# Sixteen Trials on a Binder for LoaP

The target is the antiterminator LoaP from Eubacteriales.

Target sequence: MWYVVQVRTGDELKIAERLQREVKTDDEEIFVPLYERRKCIRGENKKVTSTLFPGYIFFQTNDVEGMYRRLVKINAFTKILMTGDVYTPISSDEERFLRILMGDDFVVEQSVGVIEGDQVFVKYGPLCGLEGNIVKINRHKRIAIIRADFMGGSREIKVGLEIIDKKPAITEKQ

Starting design, a 76-residue minibinder and the first baseline: ESILERLARAKDPEEQEKLFRELLRRMAENGKESGRFFRLSNREYRLLRKAFRRNPELKRLFIRGFQEYKRRRRRQ

Modelled complex:
């Protein structure tokens, strides 16, 4: 099952890297979901990544209590927010949604789509079939805001989306 | 050889869709018996992602099936 722990936003990758070295067993995974997009930097289109869920580290384990005990032992060095509910399970539906969205490396690749009128059609990438989850698109930043269920609630998250064509609505005569 | 491995080798879109609908049918049957739908291994997800890259219409079918399963389970 997948579980989450909360950390200070911005510390996710640093803390996860330390946990991967010092805490996880060979049967476990510790990861930080990311999304990628292309951004123009110094005149070049470069791939940049950002956290999909700021402030959260994910771990996959069959022994959450053992994992928790190991986290407690090093918490003075990692500064994880250790509350009474520090290990929060991800539902099977939420895990499945994220597995559809992310690749094997836990990264959501940038999708490519078109706009016709007020409709979005994703041609390829992780958002293919998920157009109904799109709340907002920022074309110049190549970001879509999508609605996703996370820890029993609805949350808006950012993912990469490039719109390669935009057309007005087509009105057919009867 | 599994349905997902056969999908990874299939080149014909009609064969791809036929194999994929059979996969969805088997996953739906397993969900009724276990109360859990779409439990796939990491390797099975990798094969599924490869199939989706080759034929995006399969991904739309998969997501539709997942959304239908969620809707039905909420009613139970």
């Amino acid at each position: 099952m997948w579980y989450v722990v909360q950390v200070r936003t911005g510390d996710e990758l640093k803390i996860a890297e330390r946990l991967q070295r010092e805490v996880k067993t060979d049967d476990e995974e510790i990861f930080v979901p990311l999304y990628e997009r292309r951004k123009c930097i110094r005149g070049e289109n470069k791939k940049v990544t950002s956290t999909l869920f700021p402030g959260y580290i994910f771990f996959q384990t069959n022994d959450v209590e053992g994992m928790y005990r190991r986290l407690v032992k090093i918490n003075a060095f990692t500064k994880i927010l250790m509350t009474g509910d520090v290990y929060t399970p991800i539902s099977s539906d939420e895990e499945r949604f994220l597995r559809i969205l992310m690749g094997d490396d836990f990264v959501v690749e940038q999708s490519v789509g078109v706009i016709e009128g007020d409709q979005v059609f994703v041609k390829y990438g992780p958002l293919c079939g998920l157009e109904g989850n799109i709340v907002k698109i920022n074309r110049h930043k190549r970001i879509a805001i999508i609605r996703a269920d996370f820890m029993g609630g609805s949350r808006e998250i950012k993912v990469g989306l490039e719109i390669i064509d935009k057309k007005p609505a087509i009105t057919e005569k009867q | 050889e599994s349905i997902l491995e056969r999908l990874a080798r299939a080149k014909d879109p009609e064969e791809q869709e036929k194999l994929f609908r059979e996969l969805l049918r088997r996953m739906a049957e397993n969900g009724k018996e276990s109360g859990r739908f779409f439990r796939l291994s990491n390797r099975e997800y990798r094969l599924l992602r490869k199939a989706f890259r080759r034929n995006p219409e399969l991904k739309r079918l998969f997501i539709r099936g997942f959304q239908e399963y969620k809707r039905r389970r909420r009613r139970q």

Every structure here is a computed model and every effect on binding is an estimate drawn from such models; none has been tested in the laboratory.

## Trial 1: Y45→E

Y45 sits on the binder's helix 3, where its aromatic ring rested against the target's R99. The change replaced that ring with a short, negatively charged side chain.

Y45→E: binder likely looser than the baseline. The starting design was kept. The model of the variant was too uncertain to show what E45 touched. A plausible reason is the loss of the aromatic surface that had covered R99, which a carboxylate cannot replace even though its charge is opposite to arginine's.

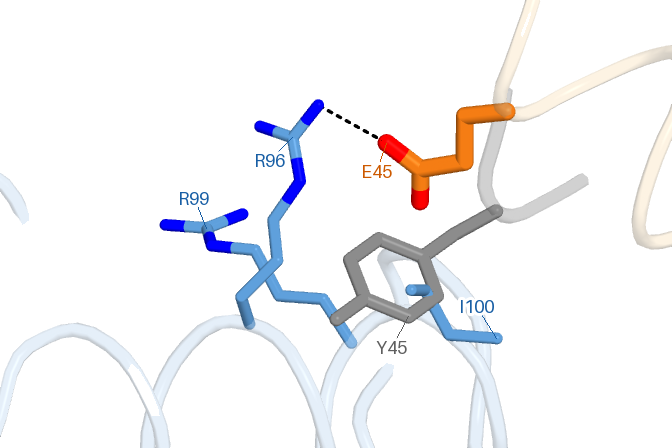
Close-up of Y45→E near target residues R96, R99 and I100, with the old side chain in gray, the new one in orange and the target in blue. These views use one predicted model apiece and draw its polar contacts as dashes; the text counts only contacts that most of the models share.

## Trial 2: R49→K

R49, also on helix 3, was one of the busiest residues in the baseline. Its side chain hydrogen-bonded to the backbone of the target's R99 and M102, lay against G103 and formed a salt bridge with D104. Lysine keeps the positive charge but carries it on a simple amine.

The R49→K variant should bind the target less tightly than the baseline, which therefore stayed in place. No reliable contacts could be read for K49. The likely reason is that lysine's amine has fewer hydrogen-bonding groups than arginine's guanidinium, and so is less able to serve several partners at once.

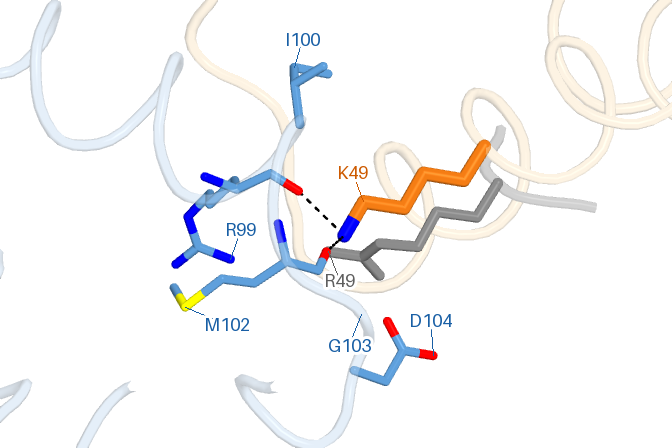
Close-up of R49→K near target residues R99, I100, M102, G103 and D104.

## Trial 3: R49→A

The same arginine was next cut back to a methyl group. At stake were the same contacts: the backbone of R99 and M102, the surface of G103 and the charge of D104.

With R49→A installed, the binder was expected to prove a far inferior one, and the baseline did not change. The modeled placement of the variant was again unreliable. Alanine has neither charge nor hydrogen-bonding groups in its side chain, so it probably gave up all of the arginine's polar contacts. The predicted loss was larger than with lysine, which at least keeps the charge.

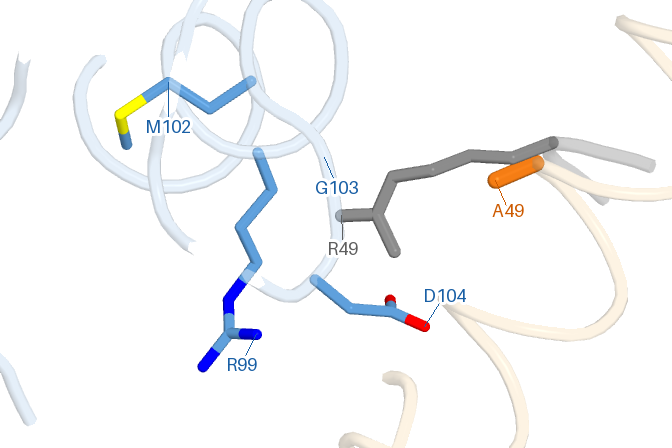
Close-up of R49→A near target residues R99, M102, G103 and D104.

## Trial 4: F38→I/K59→H/R64→Q

Three changes were made together. F38, in the loop before helix 3, only grazed the target's R96. K59, on helix 4, hydrogen-bonded through its side chain to the backbone of P126. R64, further along helix 4, had no lasting contact with the target.

F38→I/K59→H/R64→Q: binder likely much looser than the baseline, which was retained. The model gave no dependable picture of the new contacts. Two positive charges were removed or weakened and an aromatic ring was lost, any of which might have mattered, but the trial cannot say which did.

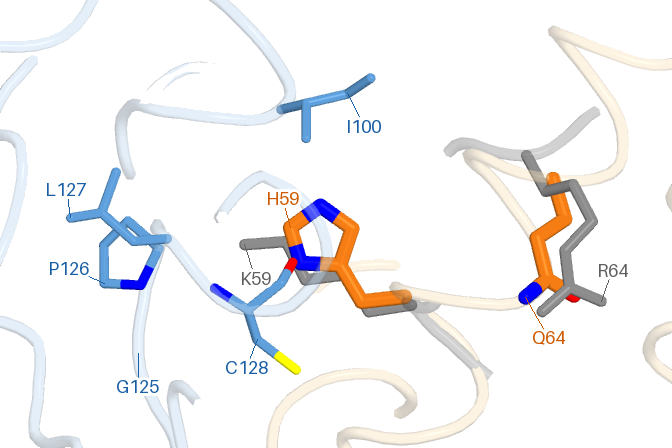
Close-up of K59→H and R64→Q, with the variant laid onto the earlier design's pose, near target residues I100, G125, P126, L127 and C128.

## Trial 5: K59→R/R60→V/I63→A

These three changes all fell on helix 4. K59 held the backbone of P126. R60 hydrogen-bonded to the backbone of V122, lay against C128 and G129, and formed a salt bridge with E131. I63 offered a greasy side chain to I100, G129 and L130.

The K59→R/R60→V/I63→A variant should bind the target far less tightly than the baseline, so the starting design was carried on. Its own contacts could not be read with confidence. Valine cannot form R60's salt bridge and alanine covers less nonpolar surface than isoleucine; both losses may have contributed, though the trial does not separate them.

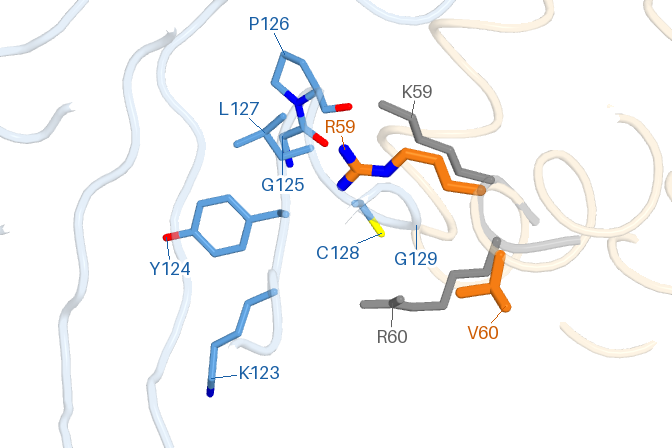
Close-up of K59→R and R60→V, with the variant laid onto the earlier design's pose, near target residues K123, Y124, G125, P126, L127, C128 and G129.

## Trial 6: N42→W/Y45→D/K59→V

N42, on helix 3, hydrogen-bonded to the target's R99, the same residue that Y45 covered with its ring. K59 again held the backbone of P126. The changes put a large aromatic at 42, a short acid at 45 and a nonpolar side chain at 59.

With N42→W/Y45→D/K59→V installed, the binder was predicted to prove a far inferior one, and the baseline stood. The variant's pose was too uncertain to interpret. As in trial 1, an acid replaced the ring at 45, which may be part of the cause, but the changes at 42 and 59 are tangled up with it.

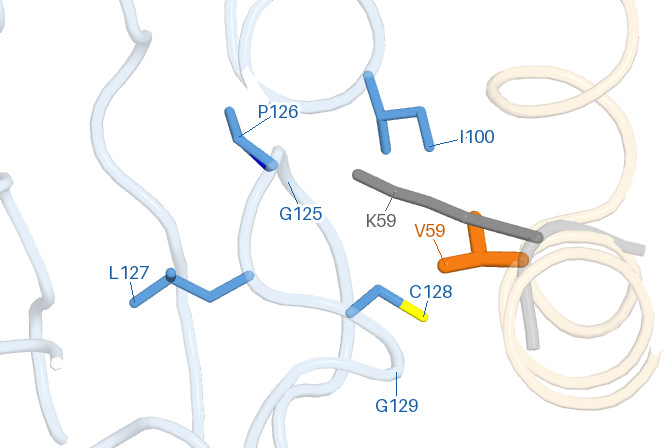
Close-up of K59→V, with the variant laid onto the earlier design's pose, near target residues I100, G125, P126, L127, C128 and G129.

## Trial 7: F38→W

F38 was now changed alone, from one aromatic to a larger one. In the baseline it made only marginal contact with R96.

F38→W: binder likely on par with the baseline, which was left as it was. In the model, W38 lay more fully against R96. The larger ring probably found more surface to cover, but that added contact brought no predicted gain.

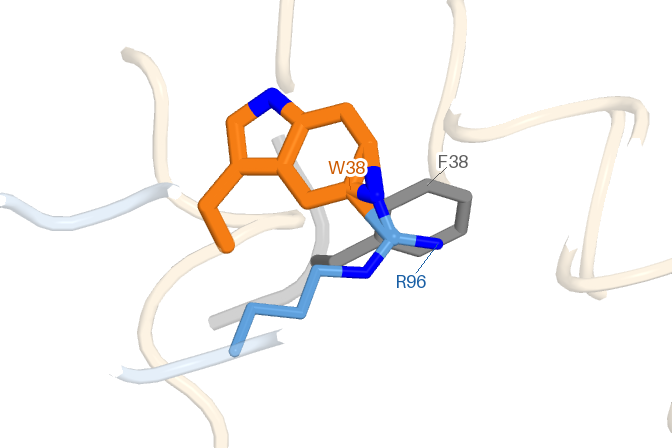
Close-up of F38→W near target residue R96.

## Trial 8: N42→D/Y45→F/I63→V

Here N42, which hydrogen-bonded to R99, became an acid. Y45, resting on R99, lost its hydroxyl but kept its ring. I63, set against I100, G129 and L130, was trimmed to valine.

The N42→D/Y45→F/I63→V variant should bind the target far more tightly than the baseline. It became the new baseline, so all three changes were carried forward. The binder shifted on the target. D42 formed a salt bridge with R96, F45 covered R96, R99 and I100, and V63 touched F97, G129 and L130. In the loop, the backbones of F37 and F38 now hydrogen-bonded to D93. R49 lost its bond to the backbone of R99, and R46 its contact with D104. An acid and an aromatic ring both suit a surface rich in arginine, which probably helped, but credit cannot be divided among the three.

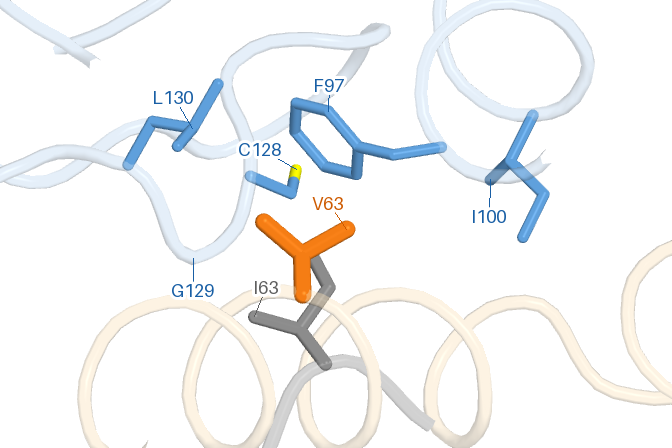
Close-up of I63→V near target residues F97, I100, C128, G129 and L130.

## Trial 9: K59→H

In the new pose, K59 lay against the target's I100. The change swapped its long, charged chain for a smaller ring.

With K59→H installed, the binder was expected to prove an equivalent one, and the baseline was unchanged. H59 rested on C128 instead, while F38 lost its contact with F97. One modest contact seems to have been exchanged for another, which suggests that lysine's charge is not essential here.

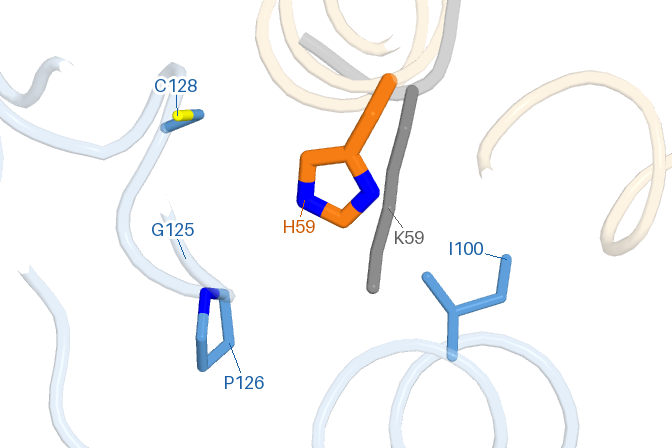
Close-up of K59→H near target residues I100, G125, P126 and C128.

## Trial 10: F38→V/F45→Q/F66→W

All three changes replaced phenylalanines. F38 lay against D93, R96, F97 and I100, and its backbone hydrogen-bonded to D93. F45 covered R96, R99 and I100. F66, on helix 4, touched D93 and F97.

F38→V/F45→Q/F66→W: binder likely looser than the baseline, which was kept. The pose moved. V38 only brushed R96, Q45 hydrogen-bonded to R96, and W66 reached D93, R96, F97 and I100. D42 lost its salt bridge with R96. The wider contact of W66 did not make up for the rest; losing two aromatic rings over the arginine-rich surface is a reasonable suspect.

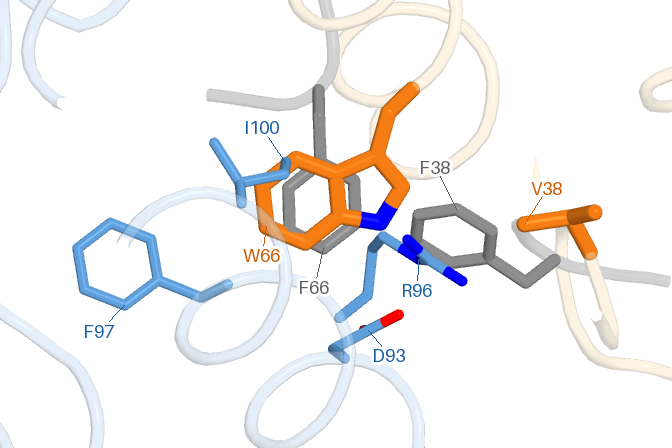
Close-up of F66→W and F38→V near target residues D93, R96, F97 and I100.

## Trial 11: R36→S

R36, in the loop, lay at the edge of the interface, with slight contact to S92 and D93. Serine is small, polar and uncharged.

The R36→S variant should bind the target about as well as the baseline, which remained in use. S36 hydrogen-bonded to D93, and the backbone of F38 gained a bond to R96. The arginine had been doing little, so there was probably little to lose, and the new polar contacts did not add up to a predicted gain.

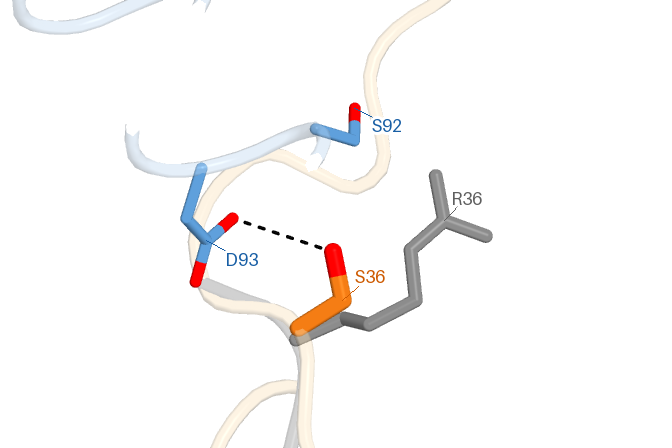
Close-up of R36→S near target residues S92 and D93.

## Trial 12: R36→K/F38→L/F45→E

This trial kept a positive charge at 36, replaced the ring at 38 with a branched nonpolar chain, and put an acid at 45. In the baseline, R36 touched S92 and D93 slightly, F38 contacted D93, R96, F97 and I100, and F45 covered R96, R99 and I100.

With R36→K/F38→L/F45→E installed, the binder was predicted to prove a far inferior one, and the baseline held. The pose shifted. E45 did form salt bridges with R96 and R99, but D42 lost its own with R96, L38 kept only a backbone bond to R96, and R49 came close to the like charge of R99. New salt bridges at 45 evidently did not compensate for the aromatic contacts and the D42 pairing, though the changes cannot be judged singly.

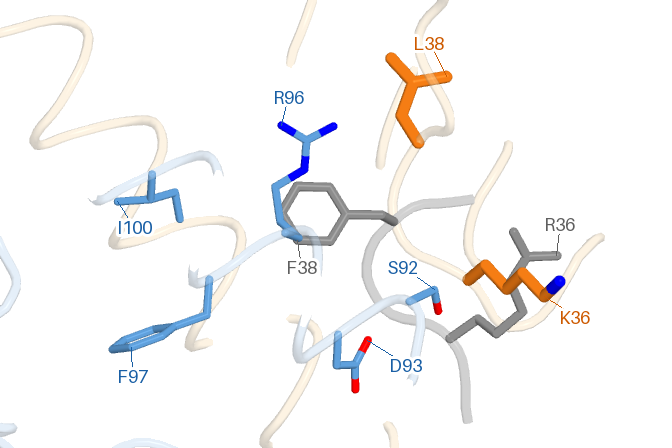
Close-up of F38→L and R36→K near target residues S92, D93, R96, F97 and I100.

## Trial 13: R49→H

In the current pose, R49's remaining contact was its salt bridge with D104. Histidine is shorter and often uncharged.

R49→H: binder likely much looser than the baseline, which was retained. H49 hydrogen-bonded to the backbone of R99 and M102 and lay against I100, but the pose shifted, D42 paired with R99 instead of R96, and the loop lost its bonds to D93. The missing salt bridge with D104 is the likeliest cause, since the new hydrogen bonds did not rescue the design.

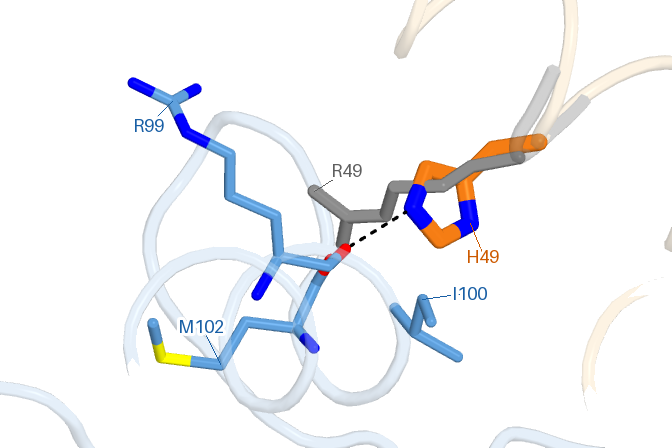
Close-up of R49→H, with the old binder laid onto the new pose, near target residues R99, I100 and M102.

## Trial 14: F37→H

F37, in the loop, contacted the target through its backbone, which hydrogen-bonded to D93. The change swapped its nonpolar ring for a polar one.

The F37→H variant should bind the target far less tightly than the baseline, so F37 stayed. The backbone at 37 now bonded to R96, and F38 lost its contacts with D93 and R96. R49 regained its bonds to the backbone of R99 and M102, without rescuing the design. Because the side chain itself had no listed contact, the contacts suggest only that the loop was disturbed, not why.

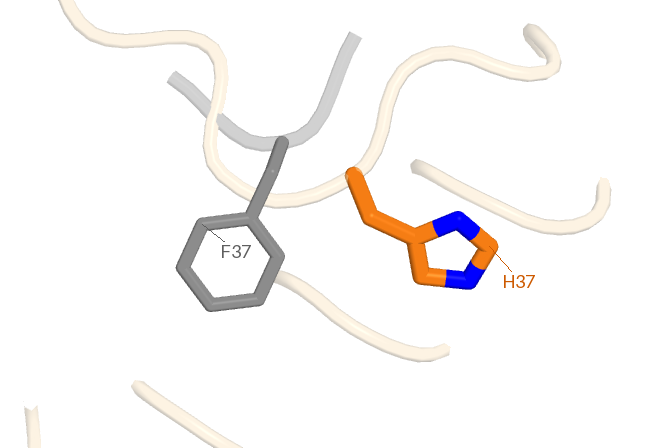
Close-up of F37→H, with the old binder laid onto the new pose; no target residue is close enough to be drawn.

## Trial 15: L40→M

L40, at the end of the same loop, also met the target through its backbone, which hydrogen-bonded to R96. Methionine is similarly nonpolar but unbranched and more flexible.

With L40→M installed, the binder was expected to prove a superior one, and it became the new baseline, carrying M40 alongside D42, F45 and V63. The backbone bond to R96 was unchanged and no other contact differed, so the contacts do not explain the predicted gain.

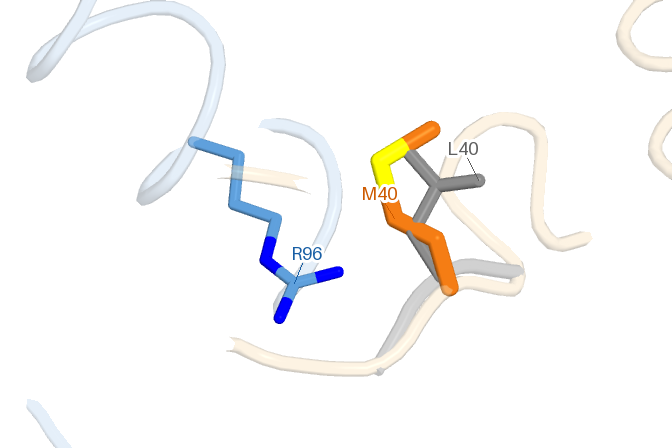
Close-up of L40→M near target residue R96.

## Trial 16: R36→S/R64→Q/F66→Y

R36 still had only slight contact with S92 and D93. R64 now lay against G129 and formed a salt bridge with E131. F66 touched D93 and F97. The changes removed two positive charges and added a hydroxyl to the ring at 66.

R36→S/R64→Q/F66→Y: binder likely on par with the baseline, which was not replaced. S36 hydrogen-bonded to D93, Q64 kept G129 but lost the salt bridge, and Y66 kept only F97. The gain at 36 may have offset the losses, or those contacts may matter little.

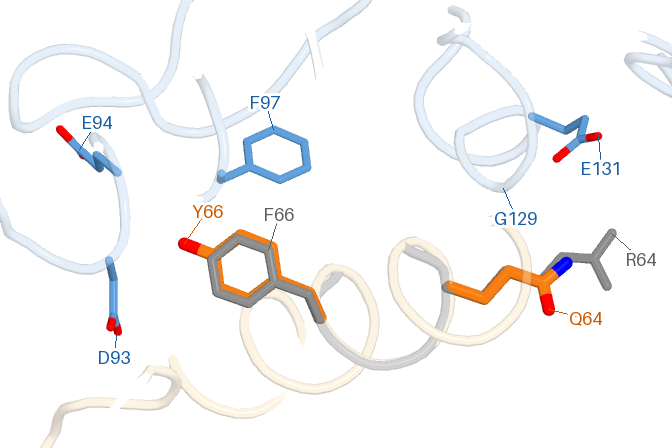
Close-up of F66→Y and R64→Q near target residues D93, E94, F97, G129 and E131.

## The Final Design

The overall best was the variant from trial 15, which differs from the start by L40→M, N42→D, Y45→F and I63→V. It was predicted to bind far more tightly than the starting design.

Final design: ESILERLARAKDPEEQEKLFRELLRRMAENGKESGRFFRMSDREFRLLRKAFRRNPELKRLFVRGFQEYKRRRRRQ

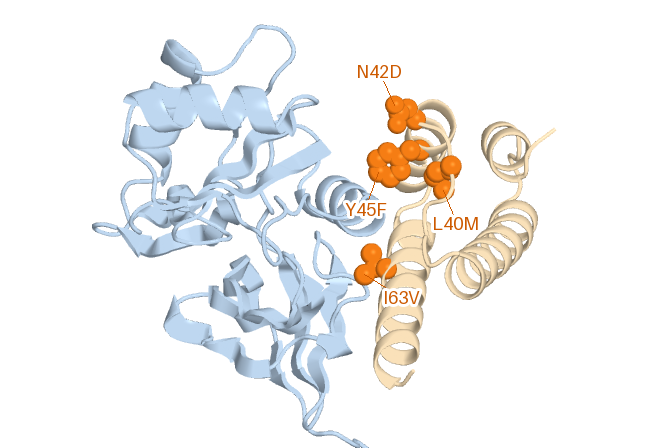
The whole final complex, with the target in pale blue, the binder in pale orange and the side chains that differ from the start shown as orange spheres.

## What This Target Wants from a Binder

The predictions favor a binder that treats LoaP's R96, R99 and I100 as a surface to be covered by an aromatic ring. Position 45 does this, and phenylalanine belonged to the best design. Acids there fared badly, alone or in combination, even when modeled salt bridges formed; glutamine also appeared in a weaker combination. A negative charge seems better placed at 42, where aspartate pairs with R96, though its benefit was never isolated.

Position 49 gives the clearest lesson: keep arginine, which can pair with D104. Lysine, alanine and histidine were each predicted to weaken binding when tried alone. In the loop, F37 should stay, since histidine was costly. An aromatic at 38 looks prudent, because tryptophan was tolerated while the smaller nonpolar side chains appeared only in weaker combinations. Methionine at 40 is favored for reasons the contacts do not reveal.

On helix 4, position 63 suits a compact nonpolar side chain against F97, G129 and L130; valine was in the best design, while alanine came in a much weaker combination. R60 pairs with E131 and is probably worth keeping, although it was changed only alongside others. K70 and R74 pair with D149 in the final model but were never varied. Positions 36 and 59 look more forgiving, as serine and histidine respectively made little predicted difference. The main things to avoid are an acid at 45, any loss of arginine at 49, and the assumption that a new contact will repay the loss of an established one.